# Mutating a minibinder against the thioesterase FadM

The surface this binder covers on FadM, a bacterial acyl-CoA thioesterase, consists of an exposed β-strand edge, a neighbouring helix and several loops. The 80-residue minibinder lays its first strand along that edge and rests its third helix beside it.

Target sequence: MARVEIPLPDTFLFETALDIRVGDINYGGHMGNDAILTLAQEARIRFLRQSGYTEMDVDGVGIIMADAAIRYIAEARHGDRLRFRIGIGDLSRCGLELIYQATDDRTGKEVARLKTGIVFFDYGHRKVVPIPESFAARFCR

Starting binder: GYYSIVIRFDLGILEAIFDVLDEVDDDDDDDDVFERVEEALIAHLDGGDEKMSEDEKRLYIAFARQLLRQYRAAARRLRR

Backbone model:
């Protein structure tokens, strides 16, 4: 499989720091592969919260993740603290890419990058809908 | 070390998940629903042409779990 490219956005819109907990650690004492998705979800929830949104409610519609790409760059261990920075990648009528960069908060060393494909979803009608205007005006110009 | 993983929730995966969701009530216990969805998802992934690693399966399950929490919470909110 070819190496996944995840270009960073020109501008990050949000950052937060997260501690690596014992539940994030695999057998070898390092952060497990699935733990990075969980940490990214927490960072995303915080990003949305600063604008009064939740993953279930962005002006009356929700967010569904349609795909993800993850590039693991360096190991992280229990006791490490990761800084997640979030920006926006490619846009479509009904969705966008969120780009995440995780670095060691103490050393600045890059640990991982993620890209999650996000679509907006009307749970009542079970259909994908356009990006809400308030979200687009705030983050997508 | 260093490596890359890509996962996608294609139509087959979404259909497997929604097939379970159509069979359950909004009031059913979330853990029971998650278990049934995980079983259906793993069965779908194992039935594919390509061998999938346990790490890849874990990532698909983690994504499915995030989706399910969102969908179930939204369904309950709309029902009120």
């Amino acid at each position: 499989m070819a190496r996944v490219e995840i270009p960073l956005p020109d501008t990050f819109l949000f950052e937060t720091a997260l501690d690596i907990r014992v539940g994030d650690i695999n057998y070898g004492g390092h952060m497990g592969n699935d733990a990075i998705l969980t940490l990214a979800q927490e960072a995303r929830i915080r990003f949305l919260r600063q604008s009064g949104y939740t993953e279930m409610d962005v002006d009356g519609v929700g967010i569904i993740m349609a795909d993800a790409a993850i590039r693991y760059i360096a190991e992280a261990r229990h006791g490490d603290r990761l800084r997640f920075r979030i920006g926006i990648g490619d846009l479509s009528r009904c969705g966008l890419e969120l780009i995440y960069q995780a670095t060691d908060d103490r050393t600045g060393k890059e640990v991982a990058r993620l890209k999650t494909g996000i679509v907006f979803f009307d749970y009542g009608h079970r259909k994908v809908v356009p990006i809400p205007e308030s979200f687009a005006a705030r983050f997508c110009r | 070390g260093y490596y890359s993983i890509v996962i996608r929730f294609d139509l087959g995966i979404l259909e497997a998940i929604f097939d379970v969701l159509d069979e359950v009530d909004d009031d059913d216990d979330d853990d029971d629903v998650f278990e049934r969805v995980e079983e259906a998802l793993i069965a779908h992934l194992d039935g594919g042409d390509e061998k999938m690693s346990e790490d890849e399966k874990r990532l698909y399950i983690a994504f499915a779990r995030q989706l399910l929490r969102q969908y179930r919470a939204a369904a309950r909110r709309l029902r009120r």

Every structure and binding outcome here is predicted from a computed interface, not measured. Each candidate is made from the best design so far, the incumbent, and compared with it. All mutations are in the binder, and target residues are marked as FadM's or the target's.

## 1. D22→E/Y71→R/L78→Y

D22, in the first helix, forms a salt bridge with FadM's R126. In the third helix, Y71 hydrogen-bonds to that arginine and leans on target Y123, while L78 grazes target G124.

This candidate is predicted to impair binding and is dropped. It has no reliable pose to inspect. An arginine at 71 might repel target R126, but the three effects cannot be separated.

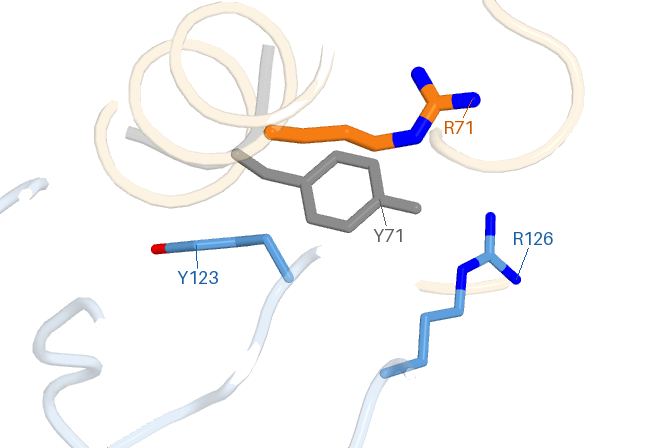
Y71→R is overlaid on the earlier design's pose near target Y123 and R126, with the old side chain gray, the new one orange and target residues blue. Throughout, dashed lines are the polar contacts of just the one model drawn; the discussion ignores those that don't recur across predictions.

## 2. D55→L

D55, in the third helix, hydrogen-bonds to FadM's N33.

Predicted binding is about the same, so the starting design stays. Leucine rests against that asparagine, and binder R58 gains a salt bridge with target D34. These contacts may offset the lost hydrogen bond.

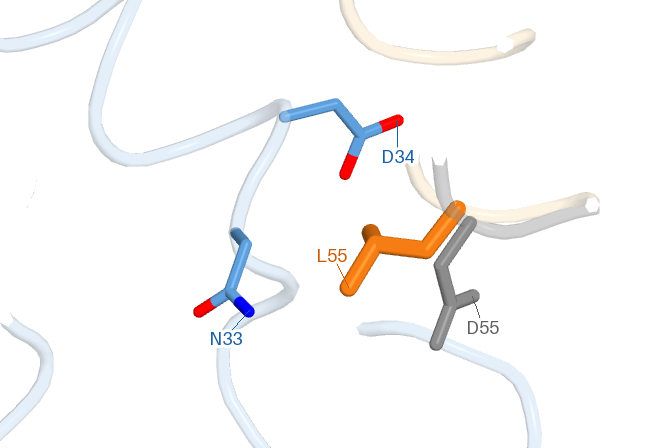
D55→L is shown with target N33 and D34.

## 3. S4→I/V6→I/F63→H

On the strand, S4 contacts FadM's V4, and V6 brushes target V4, A68 and A69. F63, in the third helix, sits against target M65.

The mutations leave predicted binding essentially unchanged, and none is kept. Both isoleucines contact target V4, with I4 also reaching target R3 and R71. H63 adds a hydrogen bond to the backbone of target M65, but binder L59 loses target I70, so gains and losses may cancel.

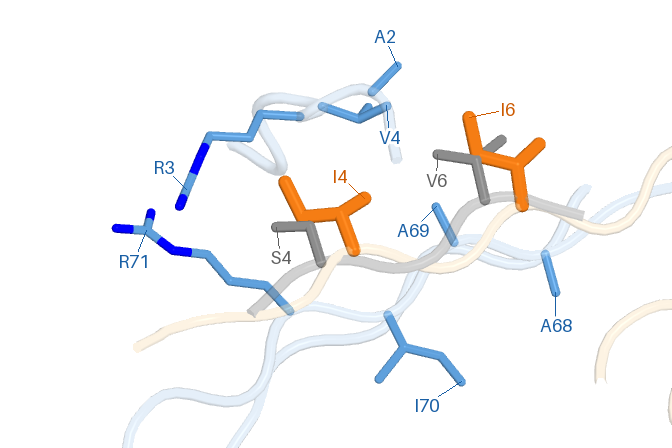
S4→I/V6→I appears among target R3, V4, A68, A69 and R71.

## 4. L78→K

L78 lies near the end of the third helix, in marginal contact with FadM's G124.

Lysine is predicted to improve binding, and this candidate becomes the incumbent. K78 has no lasting contact with the target, although binder Q70 gains a hydrogen bond to target Y123. The benefit is probably indirect, as a charged side chain may suit a largely exposed position better than a hydrophobic one.

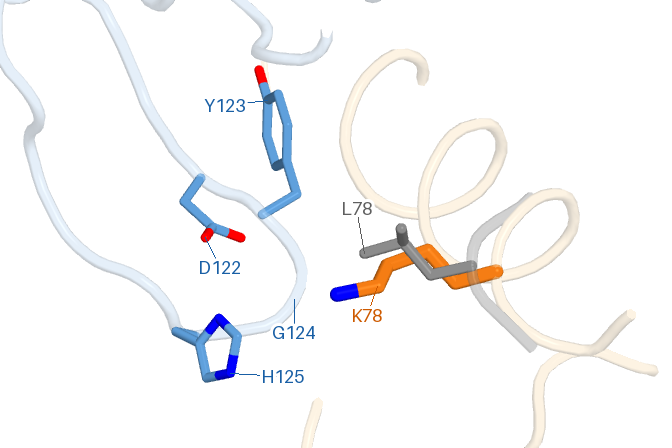
L78→K is shown with target D122, Y123, G124 and H125.

## 5. I7→P

I7 pairs with FadM's A68 through a backbone hydrogen bond and also nestles against it.

Proline is predicted to impair binding severely and is rejected. No dependable pose emerges. Proline lacks an amide hydrogen and restricts the backbone, so it probably disrupts the pairing of the two strands.

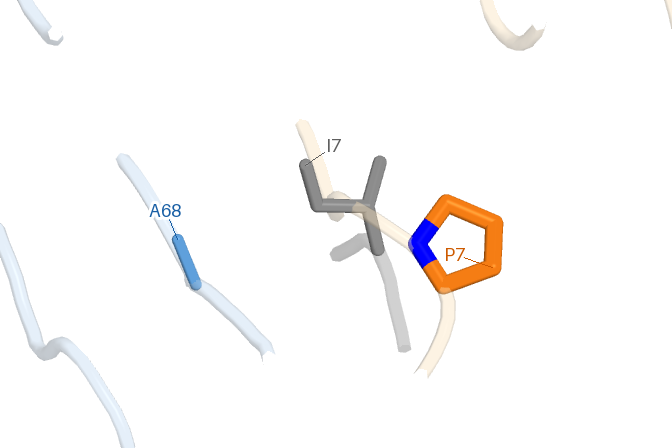
I7→P is drawn beside target A68.

## 6. I5→L/D55→N/K78→Y

I5 makes a backbone hydrogen bond with FadM's I70 and contacts target Y72. D55 hydrogen-bonds to target N33, while K78 has no regular partner on the target.

Together the mutations are predicted to impair binding, so the incumbent stands. The pose is too uncertain to explain why. Altered branching at 5, the lost charge at 55 and removal of the helpful lysine could each contribute.

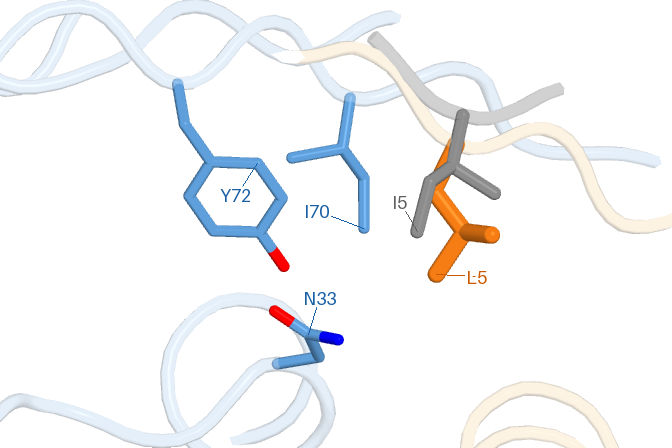
I5→L is shown near target N33, I70 and Y72.

## 7. F63→H/Q66→H

In the incumbent, F63 lies against FadM's L37, M65 and A68. One helical turn away, Q66 touches and hydrogen-bonds to target Q41.

The pair is predicted to improve binding greatly, and both histidines join K78 in the new incumbent. H63 takes over the hydrogen bond to target Q41 while staying against M65. H66 contacts target Q41, I45 and E55, hydrogen-bonding to the glutamate. Elsewhere, binder L14 replaces L67 against target I64, binder F18 gains target Y123, and binder D55 now bonds to target N33 through the backbone.

Histidine combines a flat ring with polar nitrogens, which plausibly suits this partly polar patch. F63→H was also in the neutral candidate 3, but neither histidine is tested alone, so the credit belongs to the pair.

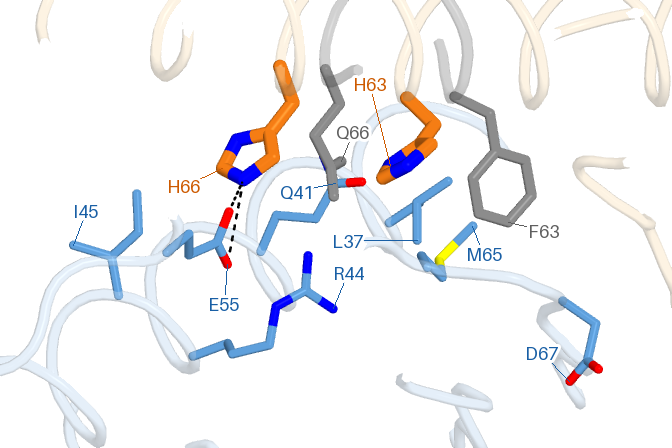
F63→H/Q66→H is shown with target L37, Q41, I45, E55 and M65.

## 8. I7→V/F9→L

I7 and F9, the latter in the loop after the strand, contact FadM's A68 and A66 respectively. Each also forms a backbone hydrogen bond with its partner.

Predicted binding is sharply impaired, and the candidate is discarded. The model cannot place it with confidence. Two smaller side chains may support the strand pairing poorly, though this candidate cannot show which matters.

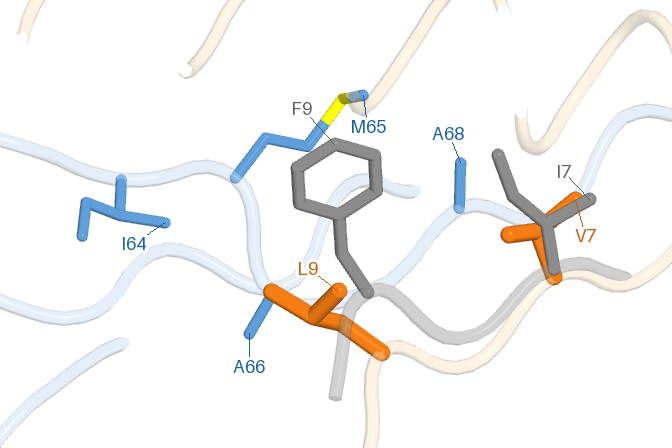
I7→V/F9→L appears beside target I64, M65, A66 and A68.

## 9. Y3→L/V6→L

Y3 rests on FadM's Y72 and pairs with its backbone, while V6 contacts target A69.

The two leucines are predicted to impair binding heavily and are not kept. L3 still touches target Y72 but lacks the backbone bond, and L6 only skims target A68. Binder I5 shifts from target Y72 to N33, which binder D55 lets go. This suggests a loosening at the start of the strand, with either mutation a possible cause.

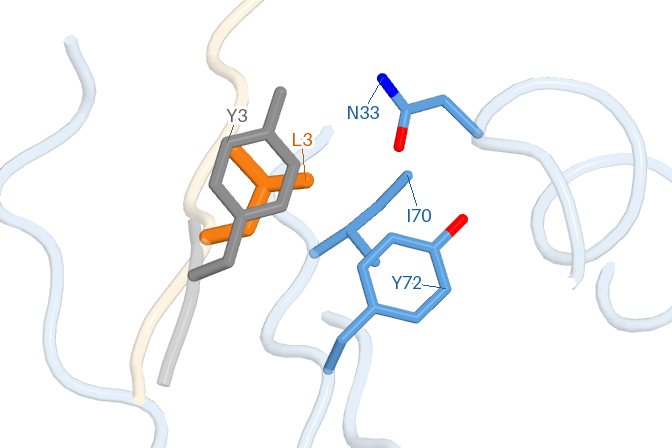
Y3→L is drawn with target N33, I70 and Y72.

## 10. F9→L

F9, which contacts FadM's A66 and bonds to its backbone, now changes alone.

This single mutation is predicted to impair binding severely, leaving the incumbent in place. There is no trustworthy pose, but leucine's short, forked side chain may fit poorly where the ring sat. F9→L could thus account for candidate 8, leaving the effect of I7→V unknown.

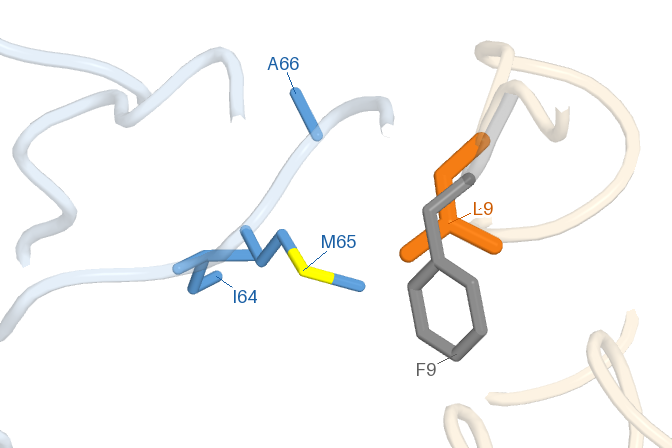
F9→L is shown beside target I64, M65 and A66.

## 11. Y2→N/V6→I/L59→F

Y2, just before the strand, lightly touches FadM's R3 and Y72, and V6 contacts target A69. L59, in the third helix, sits among target D34, L37 and I70.

The combination is predicted to impair binding greatly and is set aside. Its pose is unresolved. Phenylalanine may be too bulky for the space at 59, but the other mutations cannot be excluded.

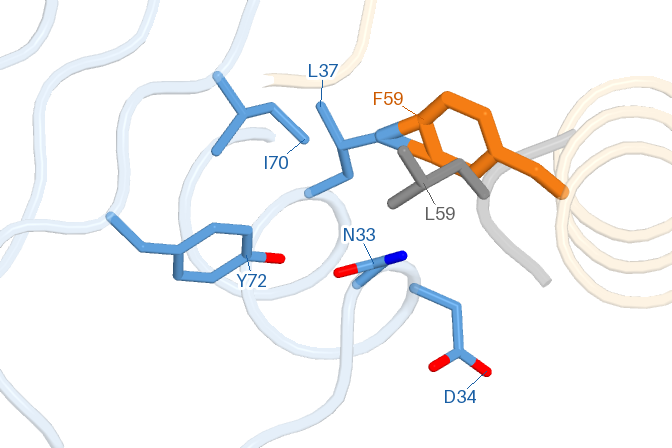
L59→F appears among target N33, D34, L37, I70 and Y72.

## 12. S4→T

In the incumbent, S4 touches FadM's V4 and hydrogen-bonds to its backbone.

Threonine makes little difference to predicted binding, so serine stays. T4 contacts target V4, I70 and R71 without the hydrogen bond. As with isoleucine in candidate 3, wider contact brings no evident gain, suggesting a tolerant position.

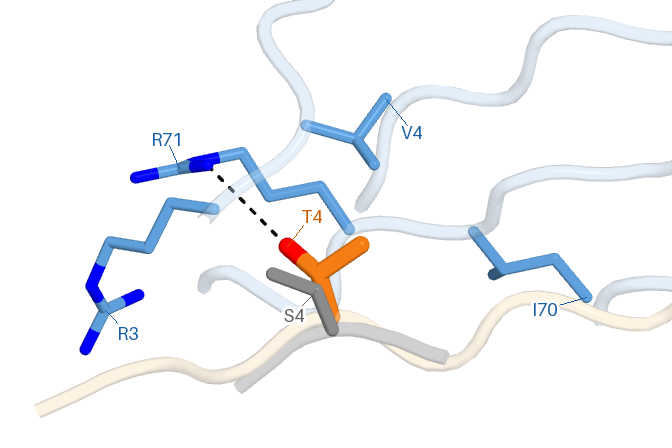
S4→T is shown with target R3, V4, I70 and R71.

## 13. I5→V

I5 pairs with the backbone of FadM's I70 and leans on target Y72. Valine is one carbon smaller.

The mutation is predicted to impair binding sharply and is rejected. V5 keeps both interactions and also rests on target I70, so local contacts do not explain the drop. Farther away, binder D55 and R58 lose target N33 and D34, hinting that isoleucine helps to seat the third helix.

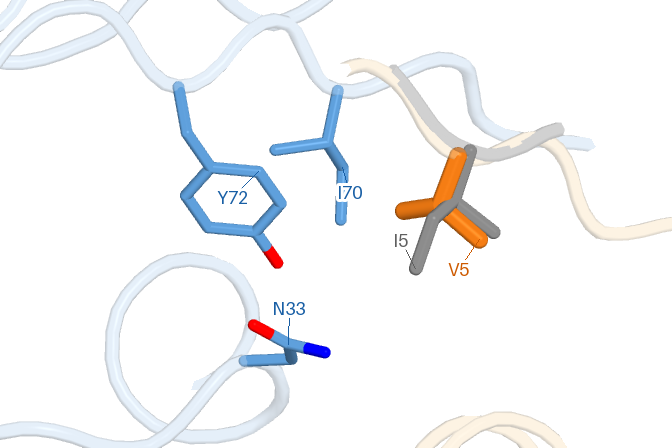
I5→V is drawn near target N33, I70 and Y72.

## 14. Y2→F

Y2 makes only glancing contact with FadM's R3 and Y72, and phenylalanine removes its hydroxyl.

Predicted binding holds roughly level, and the incumbent remains. F2 brushes the same residues plus target I73, so the hydroxyl appears to contribute little.

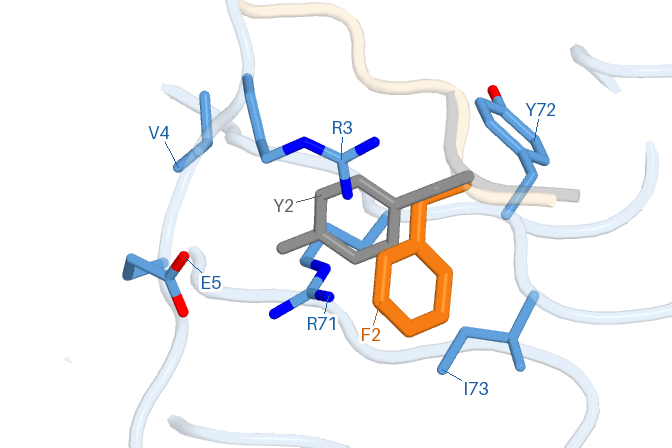
Y2→F is shown near target R3, Y72 and I73.

## 15. I7→F

I7, backbone-bonded to FadM's A68 and resting against it, receives an aromatic ring.

The ring is predicted to impair binding severely, so isoleucine is retained. F7 preserves both interactions and reaches target M65. However, binder I5 loses target Y72, V6 loses target A69, and D55 loses its backbone bond to target N33. The added bulk seems to gain local contact by displacing other parts of the interface.

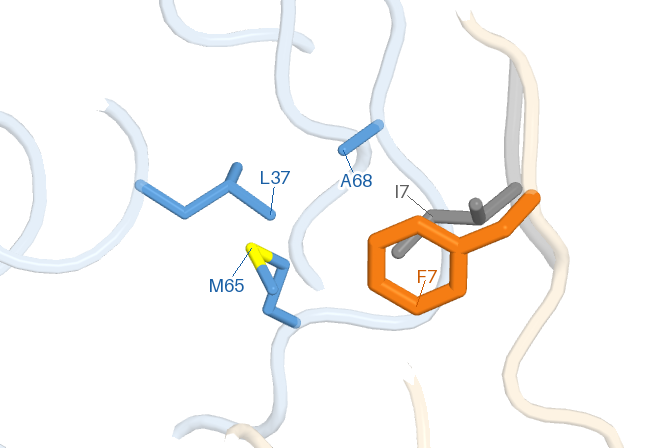
I7→F appears with target L37, M65 and A68.

## 16. Y2→W/R58→Y

Y2 grazes FadM's R3 and Y72, while R58, in the third helix, lies against target D34.

Binding is predicted to be greatly impaired, and neither mutation is kept. W2 settles on target R3, and Y58 contacts target Y27 instead of D34. Binder D55 loses its backbone bond to target N33, and binder L67 loses target Y123. Removing a positive charge beside an aspartate may hurt, as may the larger ring at 2.

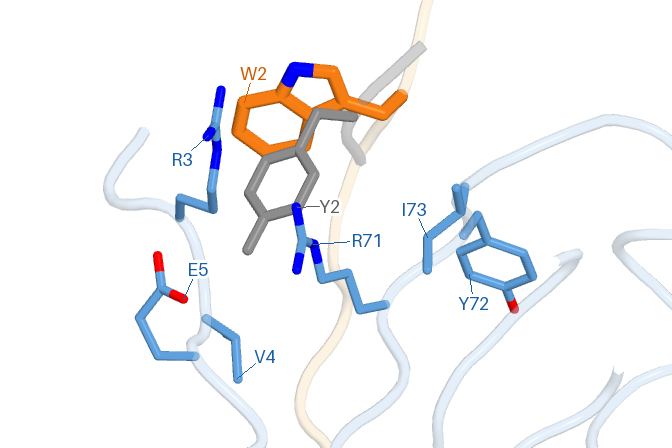
Y2→W is drawn near target R3, Y72 and I73.

## 17. F18→W/Q70→F

F18, in the first helix, fits against FadM's F121, Y123 and R126. Q70, in the third, contacts target M56.

These larger side chains are predicted to impair binding heavily, and the incumbent is unchanged. Crowding at either site is plausible, but there is no reliable pose to confirm it.

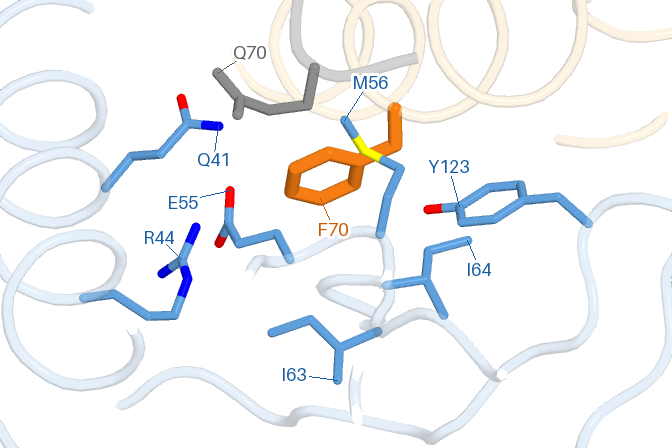
Q70→F is shown among target Q41, R44, E55, M56, I64 and Y123.

## 18. G1→S/F9→M/Q70→E

The N-terminal G1 skims FadM's Y72 and I73. F9 contacts target A66 and bonds to its backbone, and Q70 rests on target M56.

This candidate is predicted to improve binding and becomes the incumbent. S1 remains peripheral, while M9 keeps the interactions with target A66 and adds target M65. E70 contacts target I45 and M56, although it sits near the like charge of target E55. Flexible, unbranched methionine may fit where leucine does not, but no mutation can be credited individually.

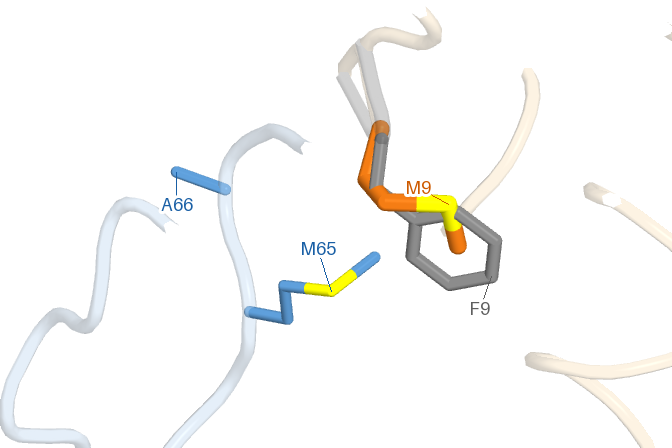
F9→M is shown beside target M65 and A66.

## What FadM wants from a binder

Candidate 18 is the best design overall. It carries G1→S/F9→M/F63→H/Q66→H/Q70→E/L78→K and is predicted to bind far better than the starting design.

Final binder: SYYSIVIRMDLGILEAIFDVLDEVDDDDDDDDVFERVEEALIAHLDGGDEKMSEDEKRLYIAHARHLLREYRAAARRKRR

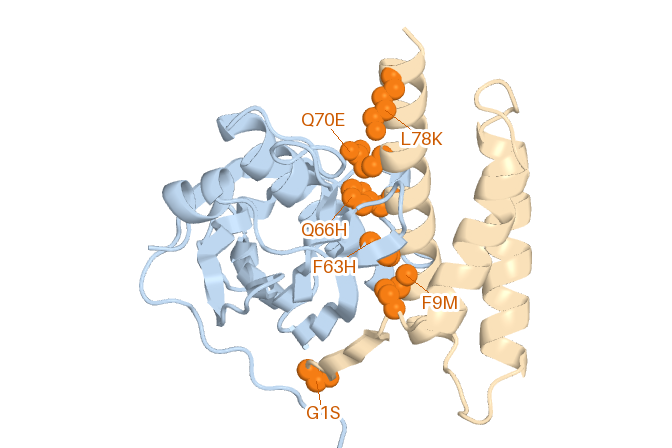
The final complex shows the target in pale blue and the binder in pale orange, with side chains that differ from the start as orange spheres.

The predictions favor a strand in which binder Y3, I5 and I7, followed by M9, pair with the backbone of FadM's Y72, I70, A68 and A66. Side-chain shape matters here even though the hydrogen bonds use the backbone. Isoleucine is preferred at 5 and 7, and methionine or phenylalanine at 9.

Along the third helix, the favored design keeps L59 against target D34, L37 and I70, with R58 beside that aspartate. It places histidines at 63 and 66, offering rings and hydrogen bonds to the patch around target Q41, E55 and M65. Lysine is preferred to leucine at 78, off the interface. From the first helix, L14 and F18 provide hydrophobic cover for target I64, F18 also meets target F121 and Y123, and D22 forms a salt bridge with target R126.

The predictions argue most clearly against valine at 5, proline or phenylalanine at 7, and leucine at 9. Leucine at 3 and larger aromatics at 18, 58, 59 or 70 are suspect, though seen only in combinations. Modest substitutions at 2 and 4, and leucine at 55, appear tolerated but bring no predicted gain.